# Nanobody substitutions against a DUF3850 domain-containing protein

A glutamate on a strand near the N-terminus of the target, a DUF3850 domain-containing protein, was the most distinctive residue of this site: the starting nanobody hydrogen bonded to both its backbone and its side chain. All structures and binding outcomes described here came from computational prediction, not measurement.

Target sequence: MCTVHELKIGPMFFSEVLSGNKKAEFRINDREFKCGDFLMLREWEGEYTGNQFIVRITHILEVSNLVSDCSNWVMLSIEPINDQSASVKG

Starting nanobody: QLQLVESGGGLVQAGGSLRLSCTASGSTGSMGWFRQGPGKEREFVAYISGSGGSTHYADSVKGRFTISRDNAKNTLYLQMNSLKSEDTAVYYCAADAEGTDIMDVWGKGTRVTVSS

A model of the two together, with the target as the first chain:
Amino acid sequence: MCTVHELKIGPMFFSEVLSGNKKAEFRINDREFKCGDFLMLREWEGEYTGNQFIVRITHILEVSNLVSDCSNWVMLSIEPINDQSASVKG
Amino acid sequence: QLQLVESGGGLVQAGGSLRLSCTASGSTGSMGWFRQGPGKEREFVAYISGSGGSTHYADSVKGRFTISRDNAKNTLYLQMNSLKSEDTAVYYCAADAEGTDIMDVWGKGTRVTVSS
């Protein structure tokens, strides 16, 4: 069974995920991320805005394999699952 | 240990409606519905926050499906209207059992078959 990880994301990065420009997340691996897991990216600006977007993890790169001072950091390759739009207030 | 039990699945004609329920054995954080059609990977259907104040839908179901929850009954609902053959799938309930922002508890699923 896969896991859904709920993560806060700032409005600027959220907009880039929605547009398809942002296809990776750089995070400390404190959640046991695995390929095939989902990220529910919840927009946050001091509080949840009510907008969210779900993506699938397709690949995980352990950054310590490339940079010695980045232990526990991972780069998550992400893609949207099925067509979706951000929630619209109203 | 939290358990989720889905119900309400069945055979329905295209254009029809069904209401799915998912009863949790205790309180939960966020909950969601996912589905898996024949030969396909599991896909997202709908999401609702712990309070019920925030929802999100896949575009393929937006306007036709409504997610809701009754926290007094620890029950999640999916009202499915205007059903199409592509909605045929096993529907799974998922929940964040411990309020940790990790939805890792799943039900066993309920089958929905939409006939033409």

Residues are numbered sequentially along each chain, not by an antibody scheme. In the starting model, the binder's CDR3 loop paired backbone to backbone with target Val4 and Glu6, while its framework aromatics covered target Phe38, Met40 and Ile54.

## Design 1: I102F

The verdict on I102F was sharply reduced predicted binding. Binder Ile102, in CDR3, had rested against target Arg31, and with phenylalanine no reliable complex emerged. The ring may have been too bulky, though there were no contacts to confirm this. Ile102 stayed.

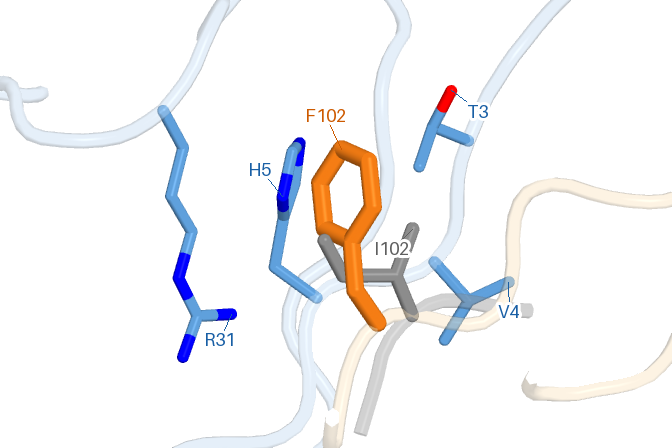
I102F near target Thr3, Val4, His5 and Arg31, with the old side chain gray, the new one orange and target residues blue. Each close-up shows one of several predicted models, with close polar atoms joined by dashes; the discussion ignores those that don't recur across predictions.

## Design 2: D96K

When D96K was modeled, the complex was destabilized. Binder Asp96, at the base of CDR3, had sat near the like charge of target Glu6. Lysine made a salt bridge there, and binder Asp101 gained one with target Arg31 while losing its packing on Glu6. These mostly attractive changes did not explain the decline. Asp96 was kept.

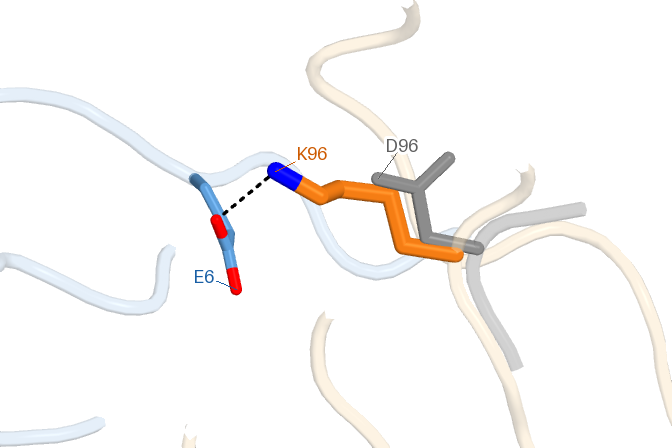
D96K beside target Glu6.

## Design 3: D101P

Carrying D101P, the binder was severely impaired in predicted binding. Binder Asp101 had used its backbone to hydrogen bond with target Glu6 and Arg31, and the variant could not be placed with confidence. Proline lacks an amide hydrogen and restricts the backbone, which probably disrupted the strand pairing. It was dropped.

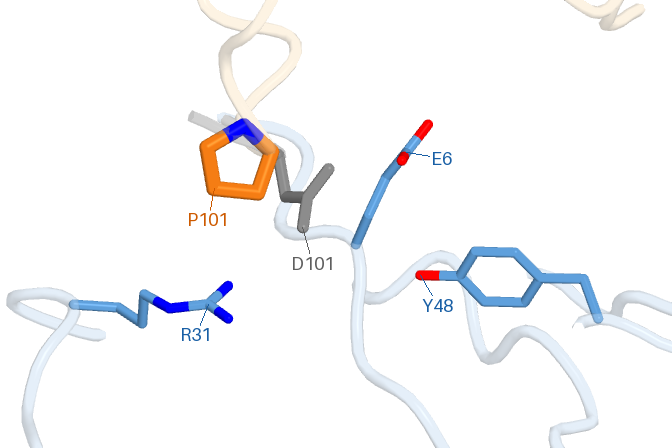
D101P with target Glu6, Arg31 and Tyr48.

## Design 4: Y47W

The Y47W variant was compared with the starting nanobody, and its predicted binding was judged better. Binder Tyr47, just ahead of CDR2, had hydrogen bonded to target Glu6 and Arg42. Tryptophan gave up those bonds but packed against target Arg42 as well as Met40 and Gln52, suggesting that broad coverage was worth more than the hydroxyl. This became the best design so far.

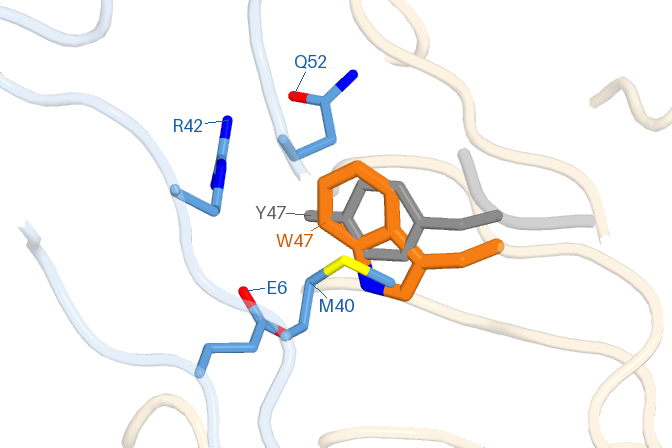
Y47W among target Glu6, Met40, Arg42 and Gln52.

## Design 5: S49D

S49D made the nanobody bind better in the prediction. Binder Ser49, in CDR2, had only grazed target Arg42, whereas aspartate formed a salt bridge with it. No other contact changed, so the charge pair was the likely cause. S49D was carried forward with Y47W.

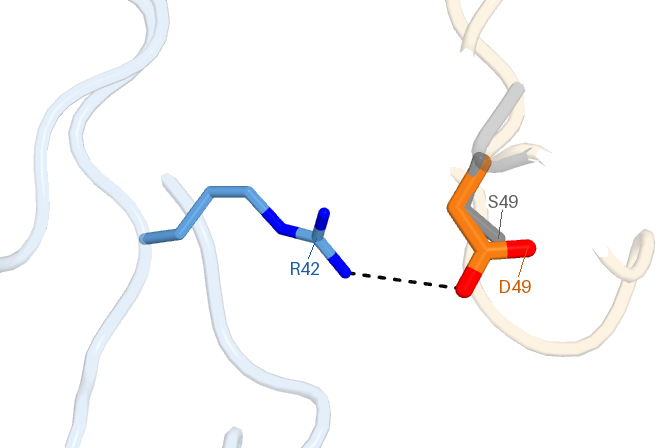
S49D beside target Arg42.

## Design 6: T100R

The computed verdict on T100R was essentially unchanged binding. Binder Thr100, in CDR3, had no consistent partner on the target, and arginine only brushed target Arg31. The side chain seemed too peripheral for its charge to matter, and Thr100 remained.

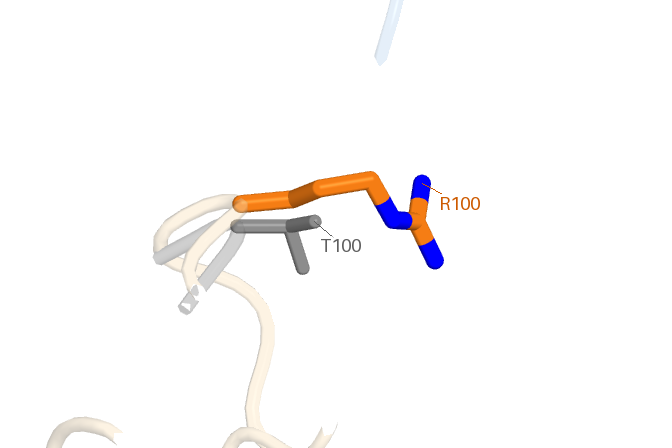
T100R, with no target residue close enough to draw.

## Design 7: S30M

When S30M was modeled, the complex was strongly destabilized. Binder Ser30, in the CDR1 region, had hydrogen bonded to target Glu6. Methionine merely lay against that residue, and the backbone bond from binder Asp101 to target Arg31 disappeared. A bulky nonpolar group was probably a poor neighbor for the carboxylate. Ser30 was retained.

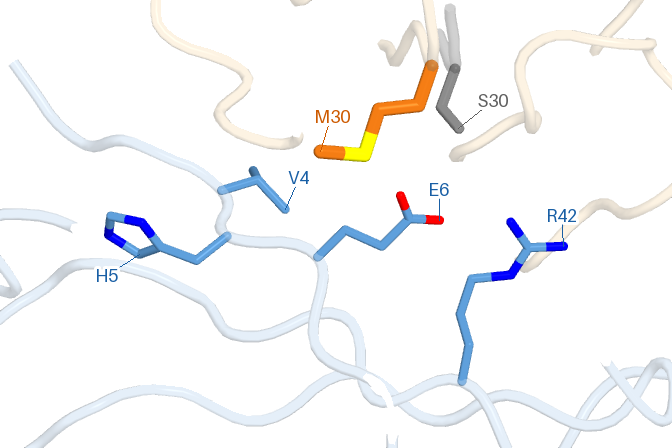
S30M with target Val4, His5, Glu6 and Arg42.

## Design 8: D96E

With D96E, predicted binding was impaired relative to the best design so far. Glutamate kept a negative charge near target Glu6, and binder Asp101 lost its packing on that residue. Since lysine had also done worse, side-chain length may have mattered more here than charge. Asp96 stayed.

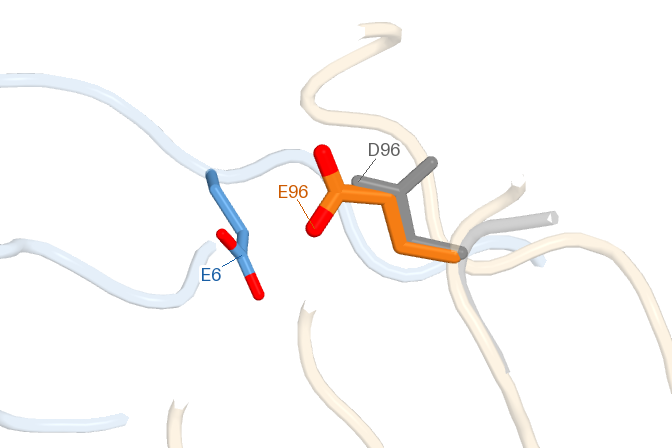
D96E beside target Glu6.

## Design 9: H56Y

Set against the best design so far, H56Y was judged about equivalent in predicted binding. Binder His56, just past CDR2, had touched target Met40, Gln52 and Ile54. Tyrosine added target Phe53 and traded a hydrogen bond with the Gln52 backbone for one with target Asn82, which also engaged binder Tyr57 and Asp59. Binder Phe44 lost contact with target Ile81, perhaps offsetting these gains. The variant was not adopted.

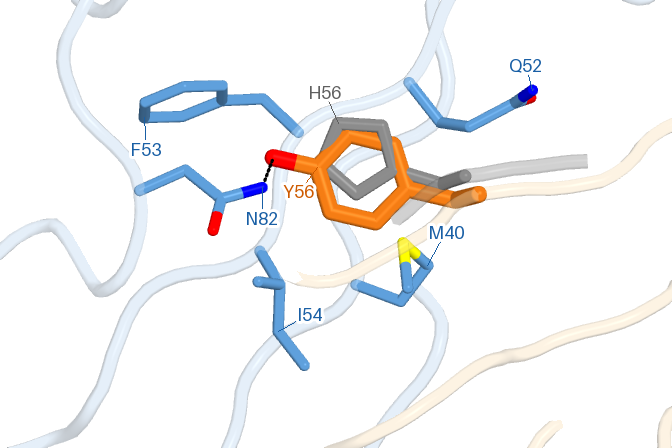
H56Y among target Met40, Gln52, Phe53, Ile54 and Asn82.

## Design 10: S30M and D101I

Together, S30M and D101I made predicted binding far worse. Binder Ser30 and Asp101 had both hydrogen bonded to target Glu6, and the variant had no dependable placement. S30M had been very damaging alone, so the effect of isoleucine could not be separated. Neither was kept.

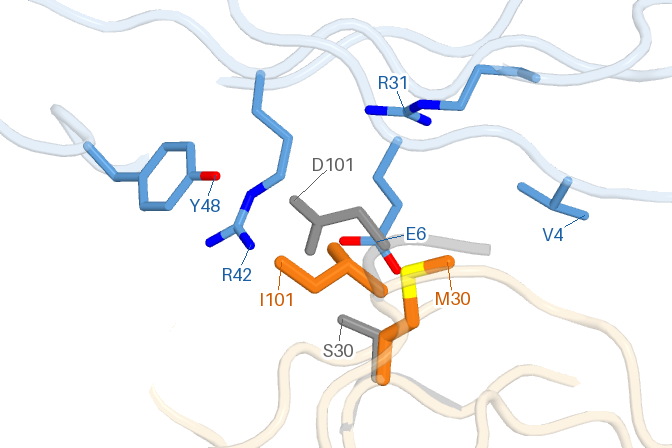
D101I and S30M laid onto the earlier design's pose, with target Val4, Glu6, Arg31, Arg42 and Tyr48.

## Design 11: H56Y and D101G

The verdict on H56Y with D101G was improved predicted binding. Binder Tyr56 repeated its contacts from design 9. Gly101 preserved the backbone bonds to target Glu6 and Arg31 while removing a carboxylate from beside Glu6, and binder Asp96 no longer sat close to that charge either.

Because H56Y alone had been neutral, the gain pointed to D101G, at least in the presence of Tyr56. Relief of repulsion or crowding was a plausible reason. Both substitutions joined the best design so far.

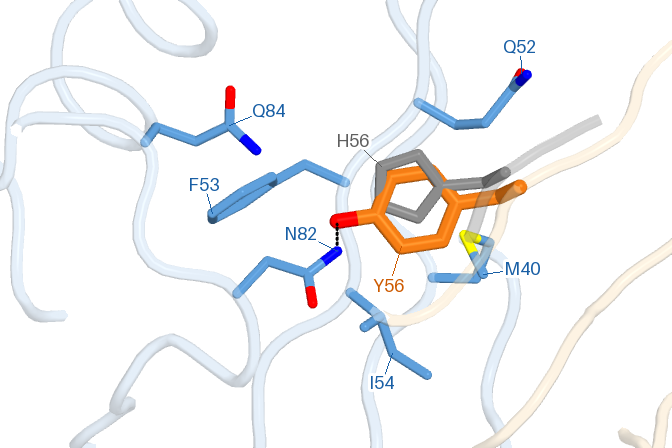
H56Y with target Met40, Gln52, Phe53, Ile54, Asn82 and Gln84.

## Design 12: T100A

When T100A was modeled, the complex was practically unaffected. Threonine and alanine each made only glancing contact with target Arg31, again suggesting that this binder side chain contributed little. Thr100 was left in place.

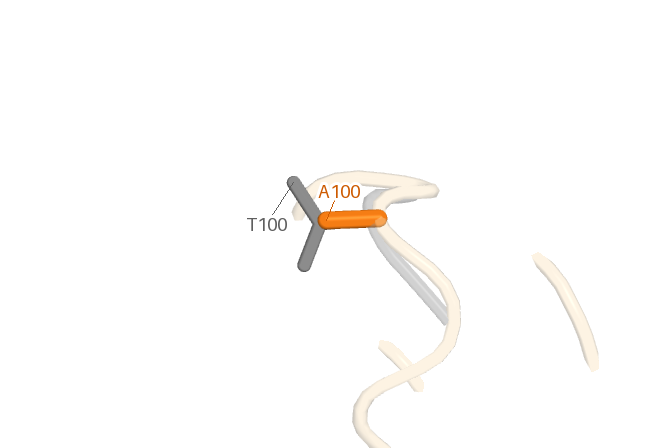
T100A, with no target residue near enough to be shown.

## Design 13: M103Y

Carrying M103Y, the binder was impaired in predicted binding. Like Met103, the tyrosine in CDR3 paired with the backbone of target Val4 and packed against it, and it added a hydrogen bond to target Glu6. However, binder Asp96 was again near Glu6, and packing was lost at target Met1, Thr3 and Met40. Accommodating the ring may have shifted the wider interface. Met103 stayed.

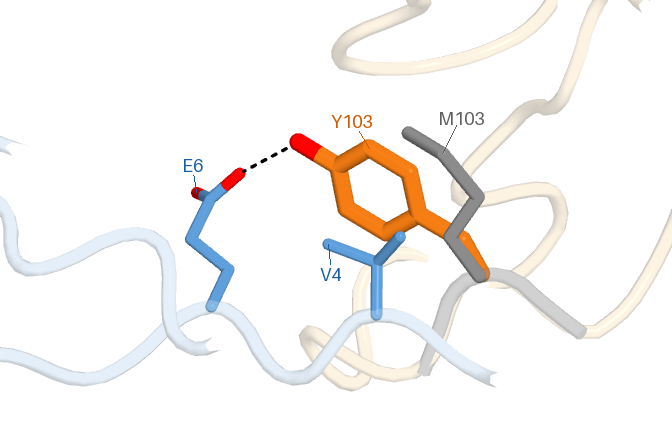
M103Y beside target Val4 and Glu6.

## Design 14: Y56V and G101R

The variant with Y56V and G101R was judged far worse in predicted binding than the best design so far. Binder Val56 no longer reached target Phe53, Ile54 or Asn82. Arg101 kept its backbone bonds but brought a positive charge near target Arg31, and binder Ser30 lost its bond to target Glu6. Either substitution could have been responsible, and both were discarded.

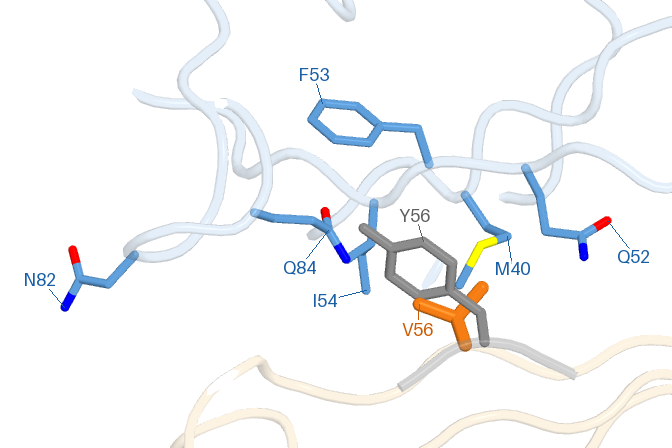
Y56V with target Met40, Gln52, Phe53, Ile54, Asn82 and Gln84.

## Design 15: I102L

I102L made the modeled nanobody bind worse. Leucine lay against target Thr3 and His5 instead of Arg31, and binder Asp104 lost its contact with Thr3. Taken with I102F, this suggested that the position depended on the shape of isoleucine as well as its hydrophobicity. Ile102 was retained.

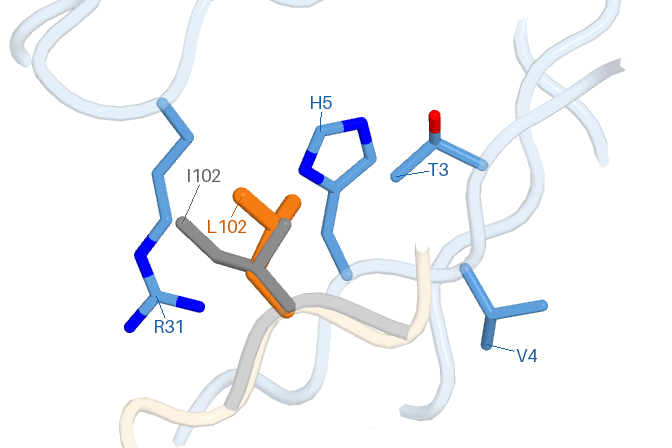
I102L among target Thr3, Val4, His5 and Arg31.

## Design 16: D104L

The verdict on D104L was greatly reduced predicted binding. Binder Asp104, late in CDR3, had leaned on target Thr3, and leucine yielded no trustworthy complex. That modest contact did not account for so large an effect. Asp104 stayed.

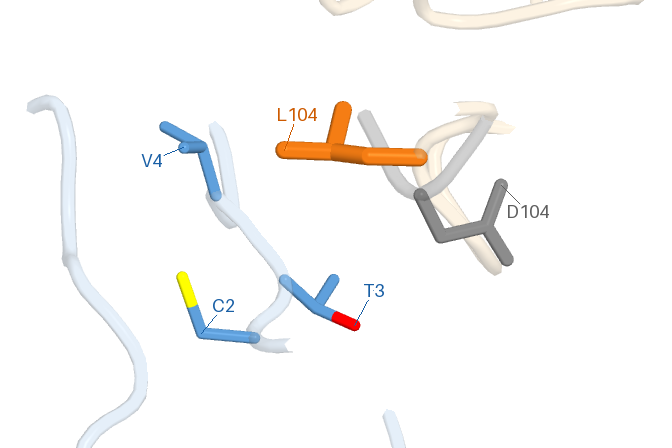
D104L laid onto the earlier design's pose, near target Cys2, Thr3 and Val4.

## Design 17: T100D and D104S

When T100D and D104S were modeled together, the complex was about as stable as before. Binder Asp100 scarcely reached target Arg31, and Ser104 maintained the contact with target Thr3. Unless the two effects canceled, position 104 appeared to accept a small polar residue without a charge. Neither substitution was carried forward.

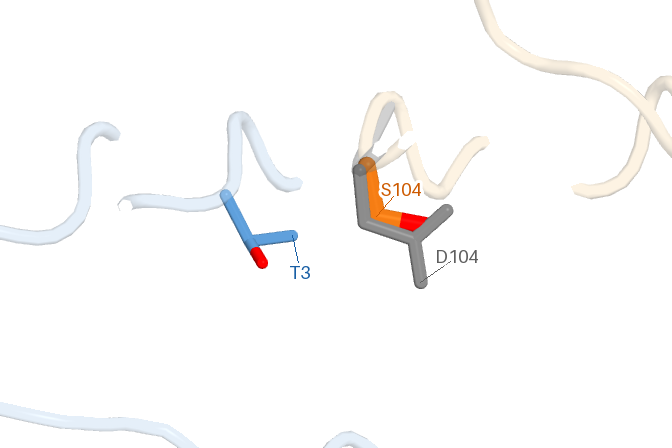
D104S beside target Thr3.

## Design 18: W47Y

Carrying the reversion W47Y, the binder was heavily impaired in predicted binding. Tyrosine recovered a hydrogen bond to target Glu6 and still touched Met40, but lost the packing that tryptophan had made on target Arg42 and Gln52. As in design 4, the larger ring seemed more valuable than the polar bond. Trp47 was kept.

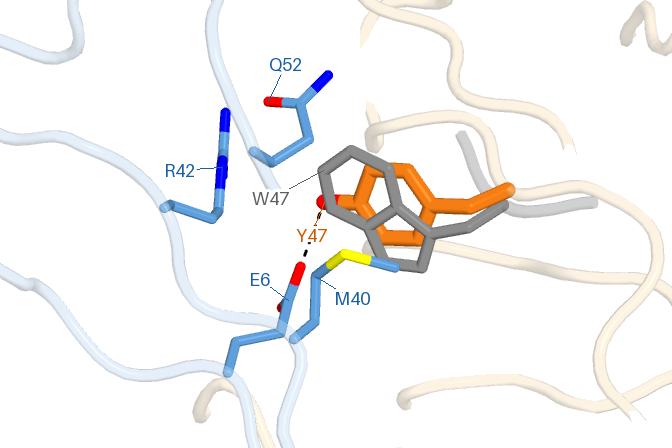
W47Y among target Glu6, Met40, Arg42 and Gln52.

## The best design and what the predictions favored

Design 11 was the best overall. It carried Y47W, S49D, H56Y and D101G, and was predicted to bind far better than the starting nanobody, with a confidently modeled interface.

Final sequence: QLQLVESGGGLVQAGGSLRLSCTASGSTGSMGWFRQGPGKEREFVAWIDGSGGSTYYADSVKGRFTISRDNAKNTLYLQMNSLKSEDTAVYYCAADAEGTGIMDVWGKGTRVTVSS

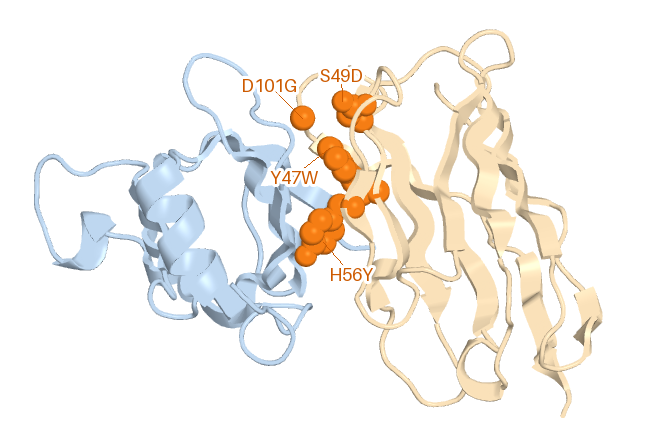
The whole final complex, with the target pale blue, the binder pale orange and the side chains that differ from the start as orange spheres.

Along the target's N-terminal strand, the predictions favored backbone pairing through binder Gly101 and Met103, with Ile102 against target Arg31. Around target Glu6 they favored small binder residues: a hydrogen-bonding serine at 30, aspartate over longer charged residues at 96, and glycine at 101. Target Arg42 was best met by a broad tryptophan ring at binder position 47 and a negative charge at 49.

Binder Tyr56 spanned target Met40, Gln52 to Ile54, and Asn82, although alone it was no better than histidine. Binder Phe34, Phe44 and Trp106 supplied further packing but were never varied. Position 100 tolerated every residue tried, and 104 appeared to suit a small polar side chain.

The predictions argued against methionine at binder position 30, tyrosine at 47 or 103, proline at 101, leucine or phenylalanine at 102, and leucine at 104. They also discouraged reaching for target Glu6 with further polar side chains: each substitution that added a salt bridge or hydrogen bond to it lowered predicted binding.